User: The target is a MaoC-like domain-containing protein from Pseudomonadota.

Target sequence: MSNVRMGRHAIAYDELVVGERYEGSARTLTQTDLSLACMLSGDWHPIHADVEFCRAAGMPGPMFQGPYGILLAMGMATQLPVFADPVVGATGLAQWRYRRPLRVGDTVHVRATINGKRVTSDGQRAIVDRRFELLGPDGESFQEGYGGTMLRLSSRGEQS

Starting minibinder sequence: SSGTERFRRIVRQALRQQGIEVDDAEFDKVIAKLQRKFAADENGNVVEVEAIDVNGETRTLRLFI

Here is the predicted structure of the unmutated complex.
């Protein structure tokens, strides 16, 4: 690396390689994260919010709501190399799986794999599908799933 | 403890909602099985344990997390 860039690398659609993986930085989940997850979701079930209930159930502690892992994965993904082409928006999520509970004290990072890419029939947009994995320090998956992003391709159809 | 009573109450409600009738001894076994599953921390969004109902039939209790 001959120069240090301020910010993330941008990758053009044509340069995306199916099967290529990107891993982000780790962070440790805190009690503040759990409290916010309860507040934002509105899900105050004792399994998320009641230490004495969790102790009685034999749990190491309260667990995060499953969808909080989706929020973490998508947020952490913003720190990976970004698309050089303008993002029109997310296309949705698919096949999201919860493998292991997330708890306060867990250290996690996201891995994204390019799962597919295609140009729309008019040549003006593309869809990039990525597989996301929320991983612990041992490489074990907490959660995983797929997410698509629509890109606007520069000017390809303007010259026809 | 009050945590113990809340946990046992929720499990009893789940059994009732799923039509699984167990005697007190089997209920205690269900509680112990759930505690082991949660301690293992290997559950996805569903925890399943087997129980033998009052008719001797094996049933599966499912808890969605």
């Amino acid at each position: 690396m001959s120069n240090v860039r301020m910010g993330r690398h941008a990758i053009a659609y044509d340069e995306l390689v199916v099967g290529e993986r990107y891993e982000g930085s780790a962070r440790t989940l805190t009690q503040t994260d759990l409290s916010l997850a309860c507040m934002l979701s509105g899900d105050w079930h004792p399994i998320h919010a009641d230490v004495e209930f969790c102790r009685a159930a034999g749990m190491p502690g309260p667990m995060f709501q499953g969808p909080y892992g989706i929020l973490l994965a998508m947020g952490m993904a913003t720190q990976l190399p970004v698309f050089a082409d303008p993002v029109v928006g997310a296309t949705g999520l698919a096949q999201w799986r919860y493998r292991r509970p997330l708890r306060v004290g867990d250290t996690v990072h996201v891995r994204a794999t390019i799962n597919g890419k295609r140009v729309t029939s008019d040549g003006q947009r593309a869809i990039v599908d990525r597989r996301f994995e929320l991983l612990g320090p041992d490489g074990e998956s907490f959660q995983e799933g797929y997410g698509g992003t629509m890109l606007r391709l520069s000017s390809r159809g303007e010259q026809s | 403890s009050s945590g113990t009573e809340r946990f046992r109450r929720i499990v009893r409600q789940a059994l009732r909602q799923q039509g699984i009738e167990v005697d007190d001894a089997e209920f205690d076994k269900v509680i112990a099985k759930l505690q082991r599953k949660f301690a293992a921390d290997e559950n996805g969004n569903v925890v399943e344990v087997e129980a033998i109902d009052v008719n001797g039939e094996t049933r599966t209790l499912r808890l969605f997390i």

Every structure and binding outcome here is a prediction from modeled complexes, not a measurement. Is binding lost with F7R?

Advisor: Yes, predicted binding declines. Phe7, in the binder's first helix, rests against the target's helical residues Phe53, Ala56 and Ala57. With arginine there, the binder has no reliable placement. A flexible, charged side chain probably suits this nonpolar patch poorly. The starting design remains the running best.

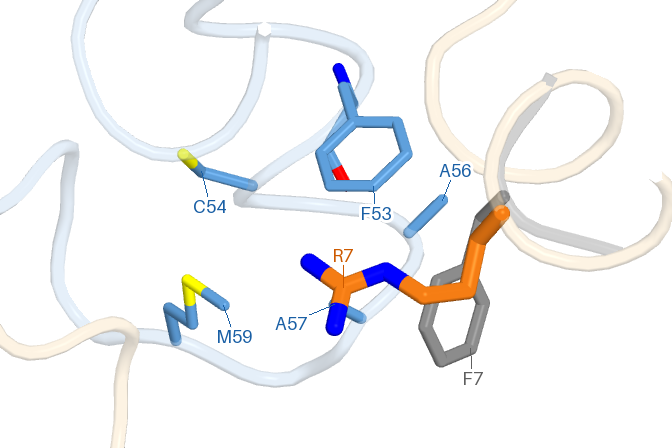
F7R overlaid on the earlier design's pose, with the old side chain gray, the new one orange, and target residues including Phe53, Ala56 and Ala57 blue. Here and below, any dashes link polar atoms that lie close in one sampled model; some don't hold up in repeat predictions, and the text doesn't count them.

User: Is the D41L variant predicted to bind the target more strongly?

Advisor: No, it is predicted to bind more weakly, so Asp41 stays. This binder loop residue lies against target Pro101 and forms a salt bridge with target Arg103. Leucine cannot pair with that positive charge, which may explain the decline, though the variant's binding geometry is uncertain.

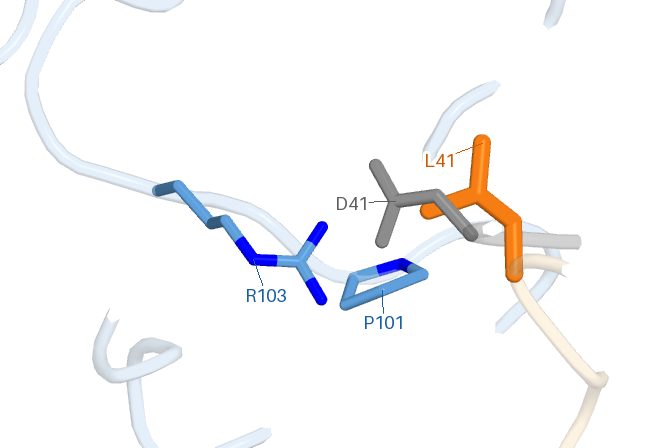
D41L beside target Pro101 and Arg103.

User: Does I10F help or hurt?

Advisor: It helps predicted binding, and this variant becomes the running best. Ile10, in the binder's first helix, contacts target Phe53. Phenylalanine keeps that contact and also reaches target His45, so the gain plausibly comes from a larger ring meeting both aromatic side chains.

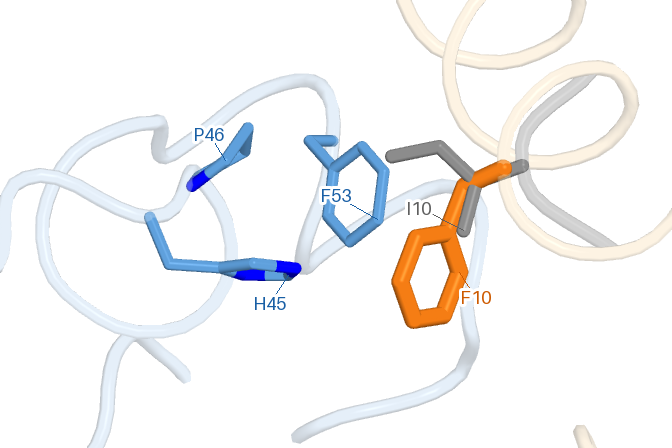
I10F with target His45, Pro46 and Phe53.

User: Real talk, is G3R+F38V bad news for binding?

Advisor: Yes, predicted binding suffers badly, and the pair is dropped. Gly3, in the binder's first helix, only grazes target Glu52, Phe53 and Ala56, while Phe38, in its second helix, nestles against target Ile47, Ala57 and Met59. The variant cannot be placed with confidence. Arginine may crowd the target and valine may leave a hydrophobic gap, but their effects cannot be separated.

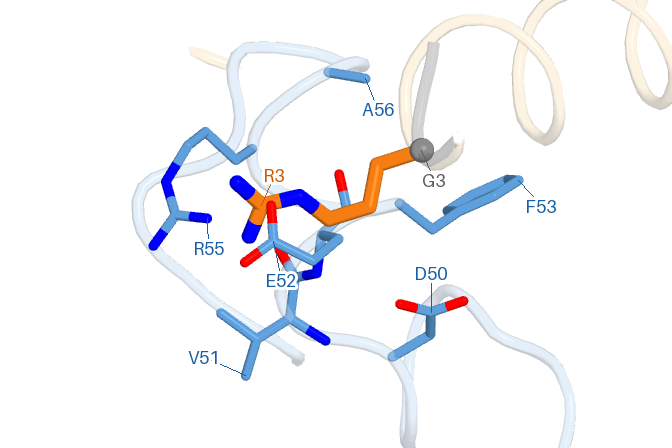
G3R overlaid on the earlier design's pose, near target Glu52, Phe53 and Ala56.

User: Rank N43G against the running best: which binds the target more strongly?

Advisor: Neither; they look equivalent in the predictions, so the change is not kept. Binder loop residue Asn43 only brushes target Arg99, Arg100 and Pro101, and glycine only brushes target Tyr98. There seems to be little contact to gain or lose.

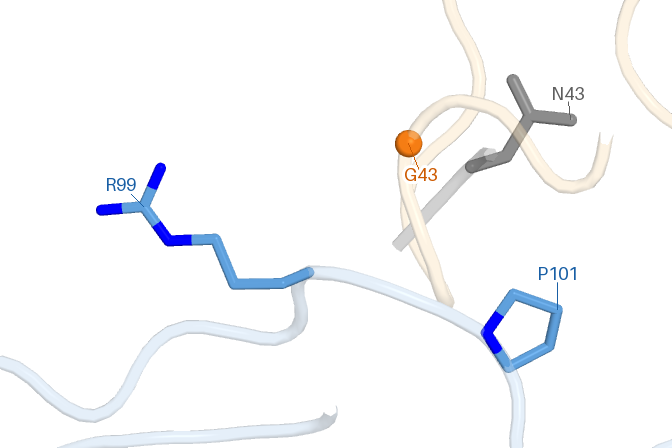
N43G near target Arg99 and Pro101.

User: Would the Q35F variant bind more weakly than the running best, or more strongly?

Advisor: Probably neither; predicted binding is roughly equal. Gln35, in the binder's second helix, hydrogen-bonds to the backbone of target Ala56 and touches Ala57. Phenylalanine gives up that bond but lies across target Ala56, Ala57 and Gly58, apparently an even trade. Gln35 stays.

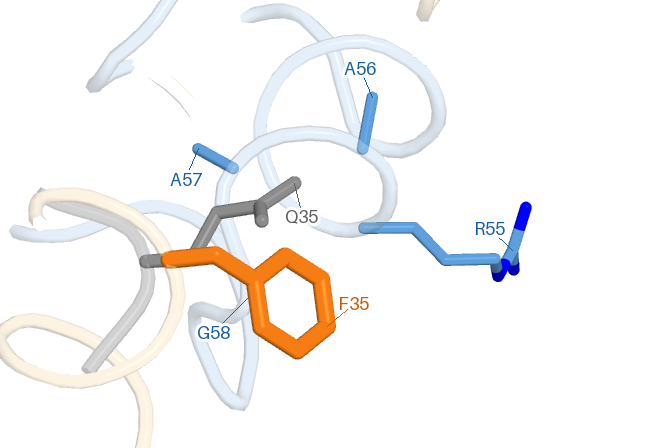
Q35F alongside target Ala56, Ala57 and Gly58.

User: Is binding lost with D41E?

Advisor: No, it is predicted to be preserved. Glutamate keeps the salt bridge to target Arg103 and the contact with Pro101, while exchanging packing against target Pro60 for packing against Arg103. Taken with D41L, this suggests that negative charge matters more here than length. The running best keeps Asp41.

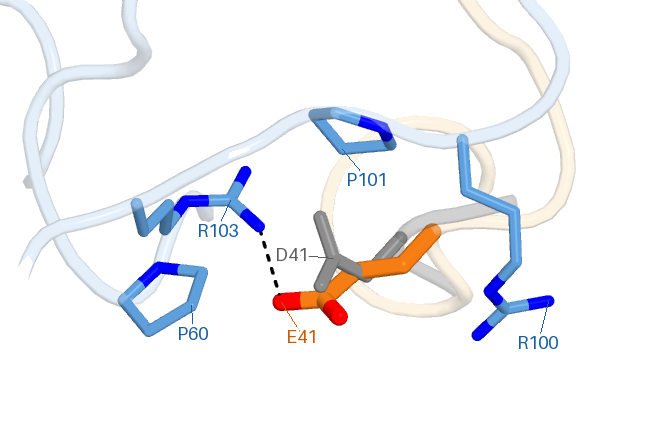
D41E among target Pro60, Pro101 and Arg103.

User: Is the F7V+E42Y variant predicted to bind the target more strongly?

Advisor: No, it is predicted to bind far more weakly and is set aside. Binder Phe7 covers target Phe53, Ala56 and Ala57, whereas binder loop residue Glu42 hardly reaches target Arg99 and Arg100. No dependable bound arrangement emerges for the variant. Losing the ring is a likely cause, given F7R, but the tyrosine could contribute.

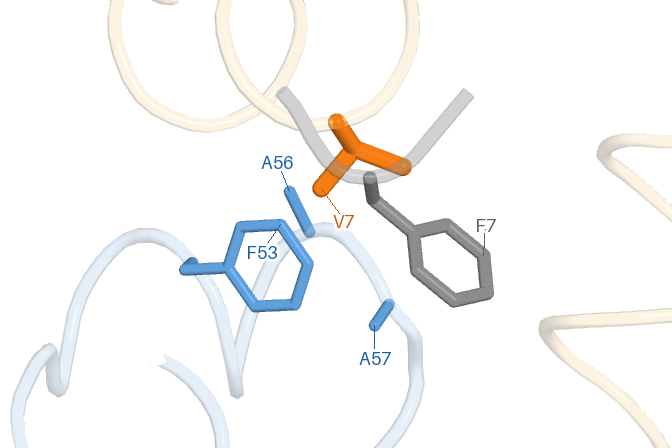
F7V facing target Phe53, Ala56 and Ala57.

User: Does T4Y help or hurt?

Advisor: Neither, according to the predictions, so the running best stands. Thr4, in the binder's first helix, skims target Ala56. Tyrosine makes fuller contact with it, but covering more of one small side chain seems to add little.

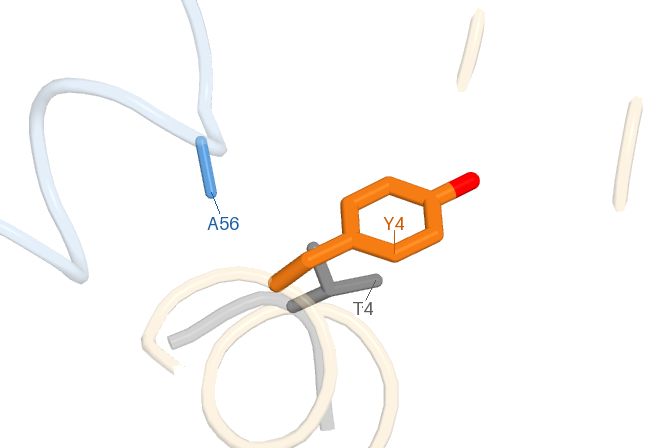
T4Y next to target Ala56.

User: Is T4V+I65F bad news for binding?

Advisor: No, good news: predicted binding rises sharply, making this the running best. Binder Val4 settles against target Ala56. At the binder's C-terminus, Ile65 contacts target Ile47 and Met63; Phe65 instead meets target His45 and Ile47, and its backbone hydrogen-bonds to target His48 and the backbone of Gly66.

Elsewhere, binder Phe38 gains contact with target Met63, binder Gly44 makes a backbone-to-backbone hydrogen bond with target Arg99, and binder Asn45 bonds to the backbone of target Phe64. The whole interface may be seating better, though neither change can be credited alone.

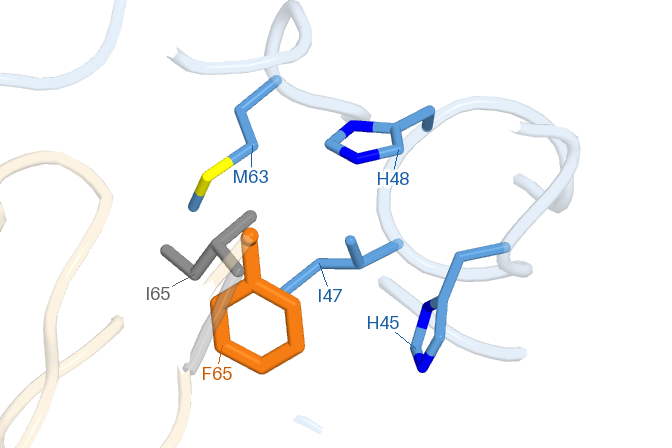
I65F with target His45, Ile47, His48 and Met63.

User: Rank N43G against this running best: which binds more strongly?

Advisor: The variant is predicted to be stronger and becomes the running best. Asparagine and glycine both make only glancing contact with target Tyr98 and Arg99, so the contacts don't explain the gain. Glycine might ease the loop's shape beside the backbone bond that binder Gly44 now makes, which would fit its being neutral earlier.

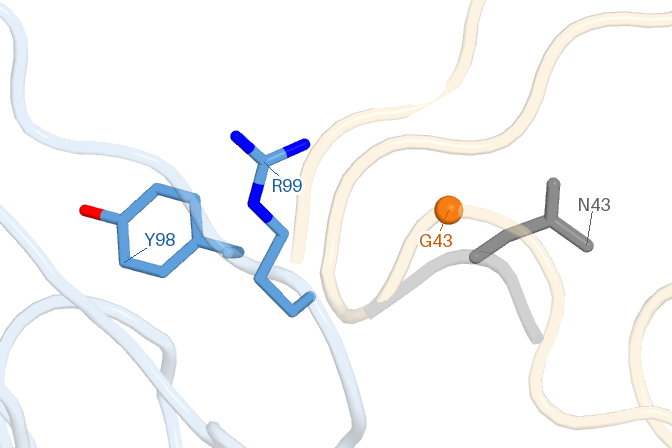
N43G near target Tyr98 and Arg99.

User: Would F10S+F64E bind more weakly than the running best, or more strongly?

Advisor: More strongly, the predictions suggest, and both changes carry forward. Binder Ser10 still touches target Phe53 but loses the ring's contact with target His45, and binder Phe38 loses target Met63. In the binder's second strand, Phe64 has no stable target contact, and Glu64 just grazes target Tyr98. These contacts don't account for the improvement, and either change could be responsible. A ring at binder position 10 is evidently dispensable in this setting.

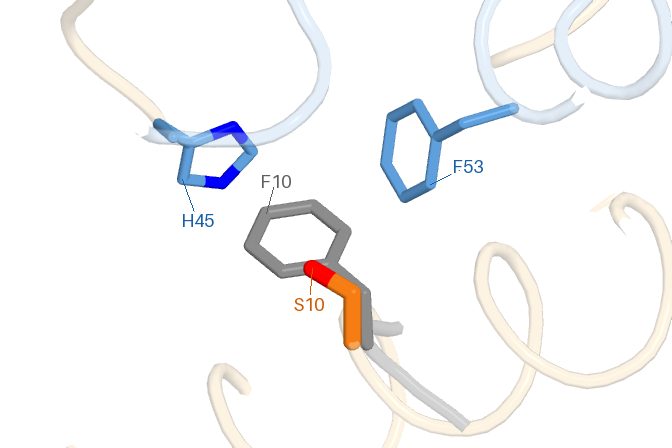
F10S beside target His45 and Phe53.

User: Is binding lost with F65H?

Advisor: No, modeled binding holds. Like phenylalanine, histidine at the binder's terminus sits against target His45 and Ile47 and keeps the backbone hydrogen bond with target Gly66. Either flat ring seems to serve, despite their different polarity. Phe65 stays.

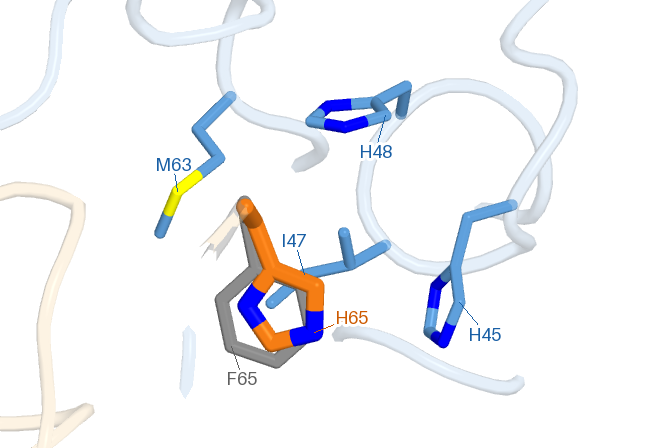
F65H with target His45, Ile47, His48 and Met63.

User: Is the G3K+F38Q variant predicted to bind the target more strongly?

Advisor: No, it is predicted to bind much more weakly, and neither change is kept. Binder Gly3 lies close to the target helix carrying Phe53, and binder Phe38 engages target Ile47, Ala57 and Met59. The variant's position is too uncertain to assign contacts. Lysine may lack room, polar glutamine may suit the hydrophobic patch poorly, or both.

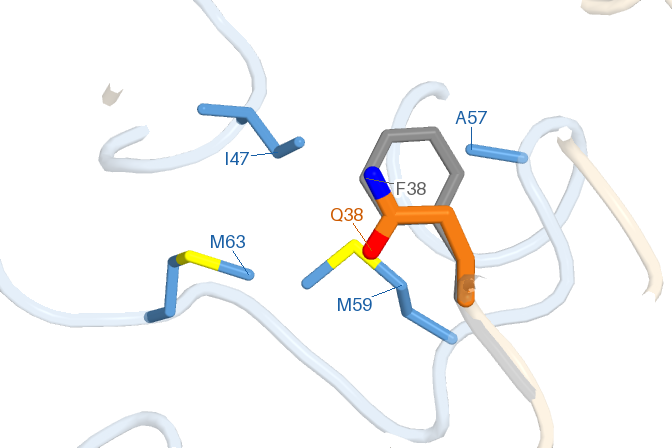
F38Q among target Ile47, Ala57, Met59 and Met63.

User: Does S10M+F38V help or hurt?

Advisor: It hurts predicted binding greatly, so the running best is unchanged. Binder Met10 touches target Phe53 just as serine does. Binder Val38, however, keeps only target Met59, losing Ile47 and Ala57. Valine is probably too short to span the patch. That fits the other variants lacking Phe38, although each carries a second change.

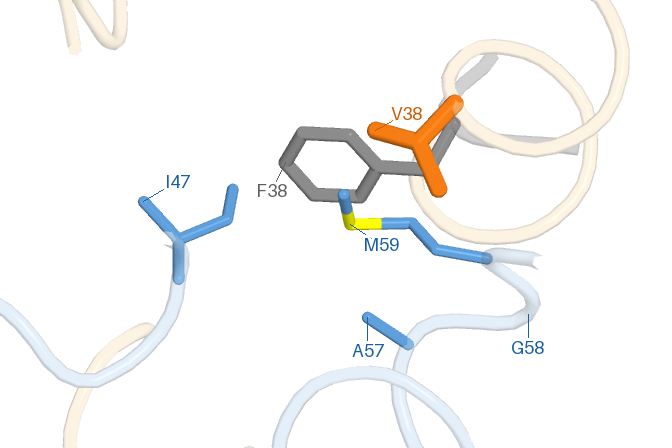
F38V facing target Ile47, Ala57 and Met59.

User: Real talk, is F7Y+N45V bad news for binding?

Advisor: Yes, predicted binding falls steeply, and the pair is discarded. Binder Tyr7 retains the contacts with target Phe53, Ala56 and Ala57. In the binder's loop, Val45 still meets target Gly66 and Tyr98, but its nonpolar side chain cannot make Asn45's hydrogen bond to the backbone of target Phe64. That loss is a plausible cause, though this pair alone cannot establish it.

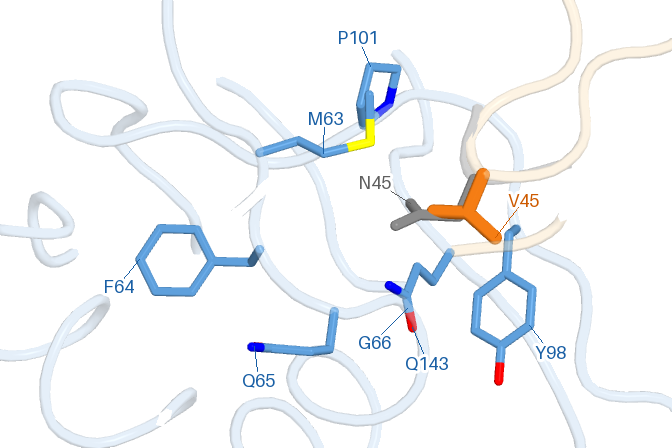
N45V near target Phe64, Gly66 and Tyr98.

User: Rank V4E against the running best: which binds the target more strongly?

Advisor: Neither; their predicted binding is comparable, and Val4 stays. The binder's valine rests on target Ala56, while glutamate scarcely reaches it. As with T4Y, this contact seems to matter little, which hints that I65F drives the gain from T4V+I65F.

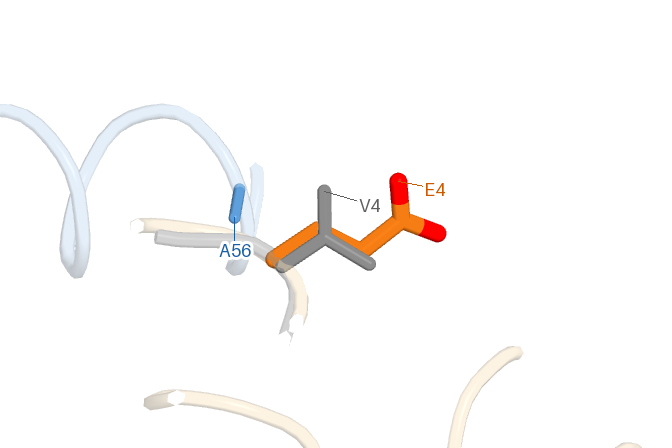
V4E next to target Ala56.

User: Would F7Y alone bind more weakly than the running best, or more strongly?

Advisor: Probably neither; the predictions are roughly equal, so Phe7 stays. Both rings cover target Phe53, Ala56 and Ala57, and the added hydroxyl appears tolerated. This points to N45V as the main source of the decline with F7Y+N45V.

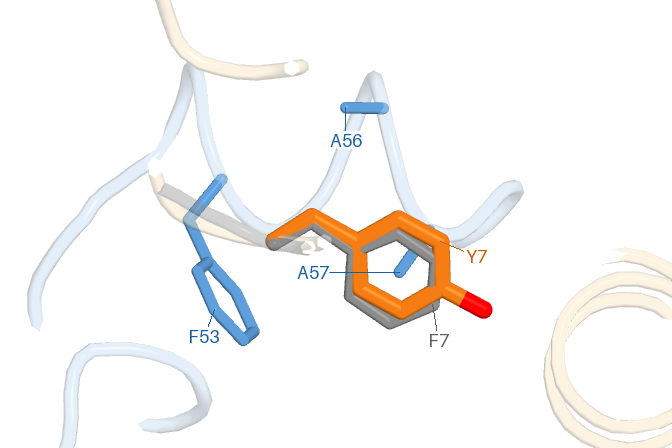
F7Y against target Phe53, Ala56 and Ala57.

User: Which design is best overall?

Advisor: The one carrying T4V+I10S+N43G+F64E+I65F relative to the start. It is predicted to bind far better than the starting design, and its interface is modeled with confidence.

Final sequence: SSGVERFRRSVRQALRQQGIEVDDAEFDKVIAKLQRKFAADEGGNVVEVEAIDVNGETRTLRLEF

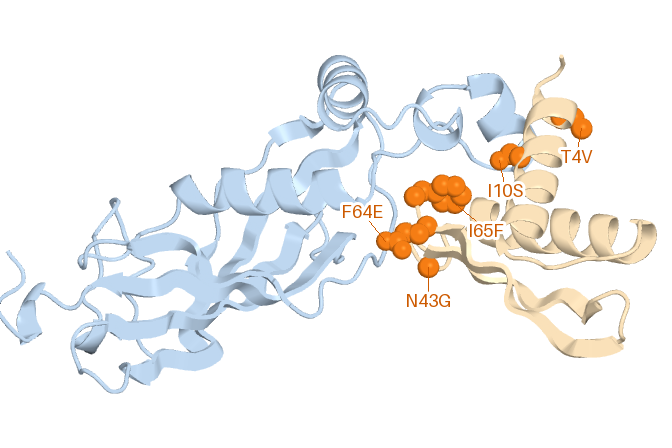
The whole final complex, with the target pale blue, the binder pale orange, and side chains that differ from the start as orange spheres.

User: What does this target want from a binder?

Advisor: The predictions favor aromatic rings at three binder positions: phenylalanine or tyrosine at 7, over target Phe53, Ala56 and Ala57; phenylalanine at 38, across target Ile47, Ala57 and Met59; and phenylalanine or histidine at 65, against target His45 and Ile47.

In the binder's loop, they favor aspartate or glutamate at 41 to pair with target Arg103, asparagine at 45 to bond to the target backbone, and glycine at 43 once T4V+I65F is present. The backbones of binder Gly44 and Phe65 bond to target Arg99 and Gly66, respectively. Binder Arg6 forms a salt bridge with target Asp50, though no variant tests its value. Binder positions 4, 10 and 35 appear more permissive.

The predictions argue against arginine at 7, leucine at 41 and valine at 45. On the less direct evidence of paired changes, they also discourage valine at 7, a short or polar side chain at 38, and a long, positively charged one in place of Gly3.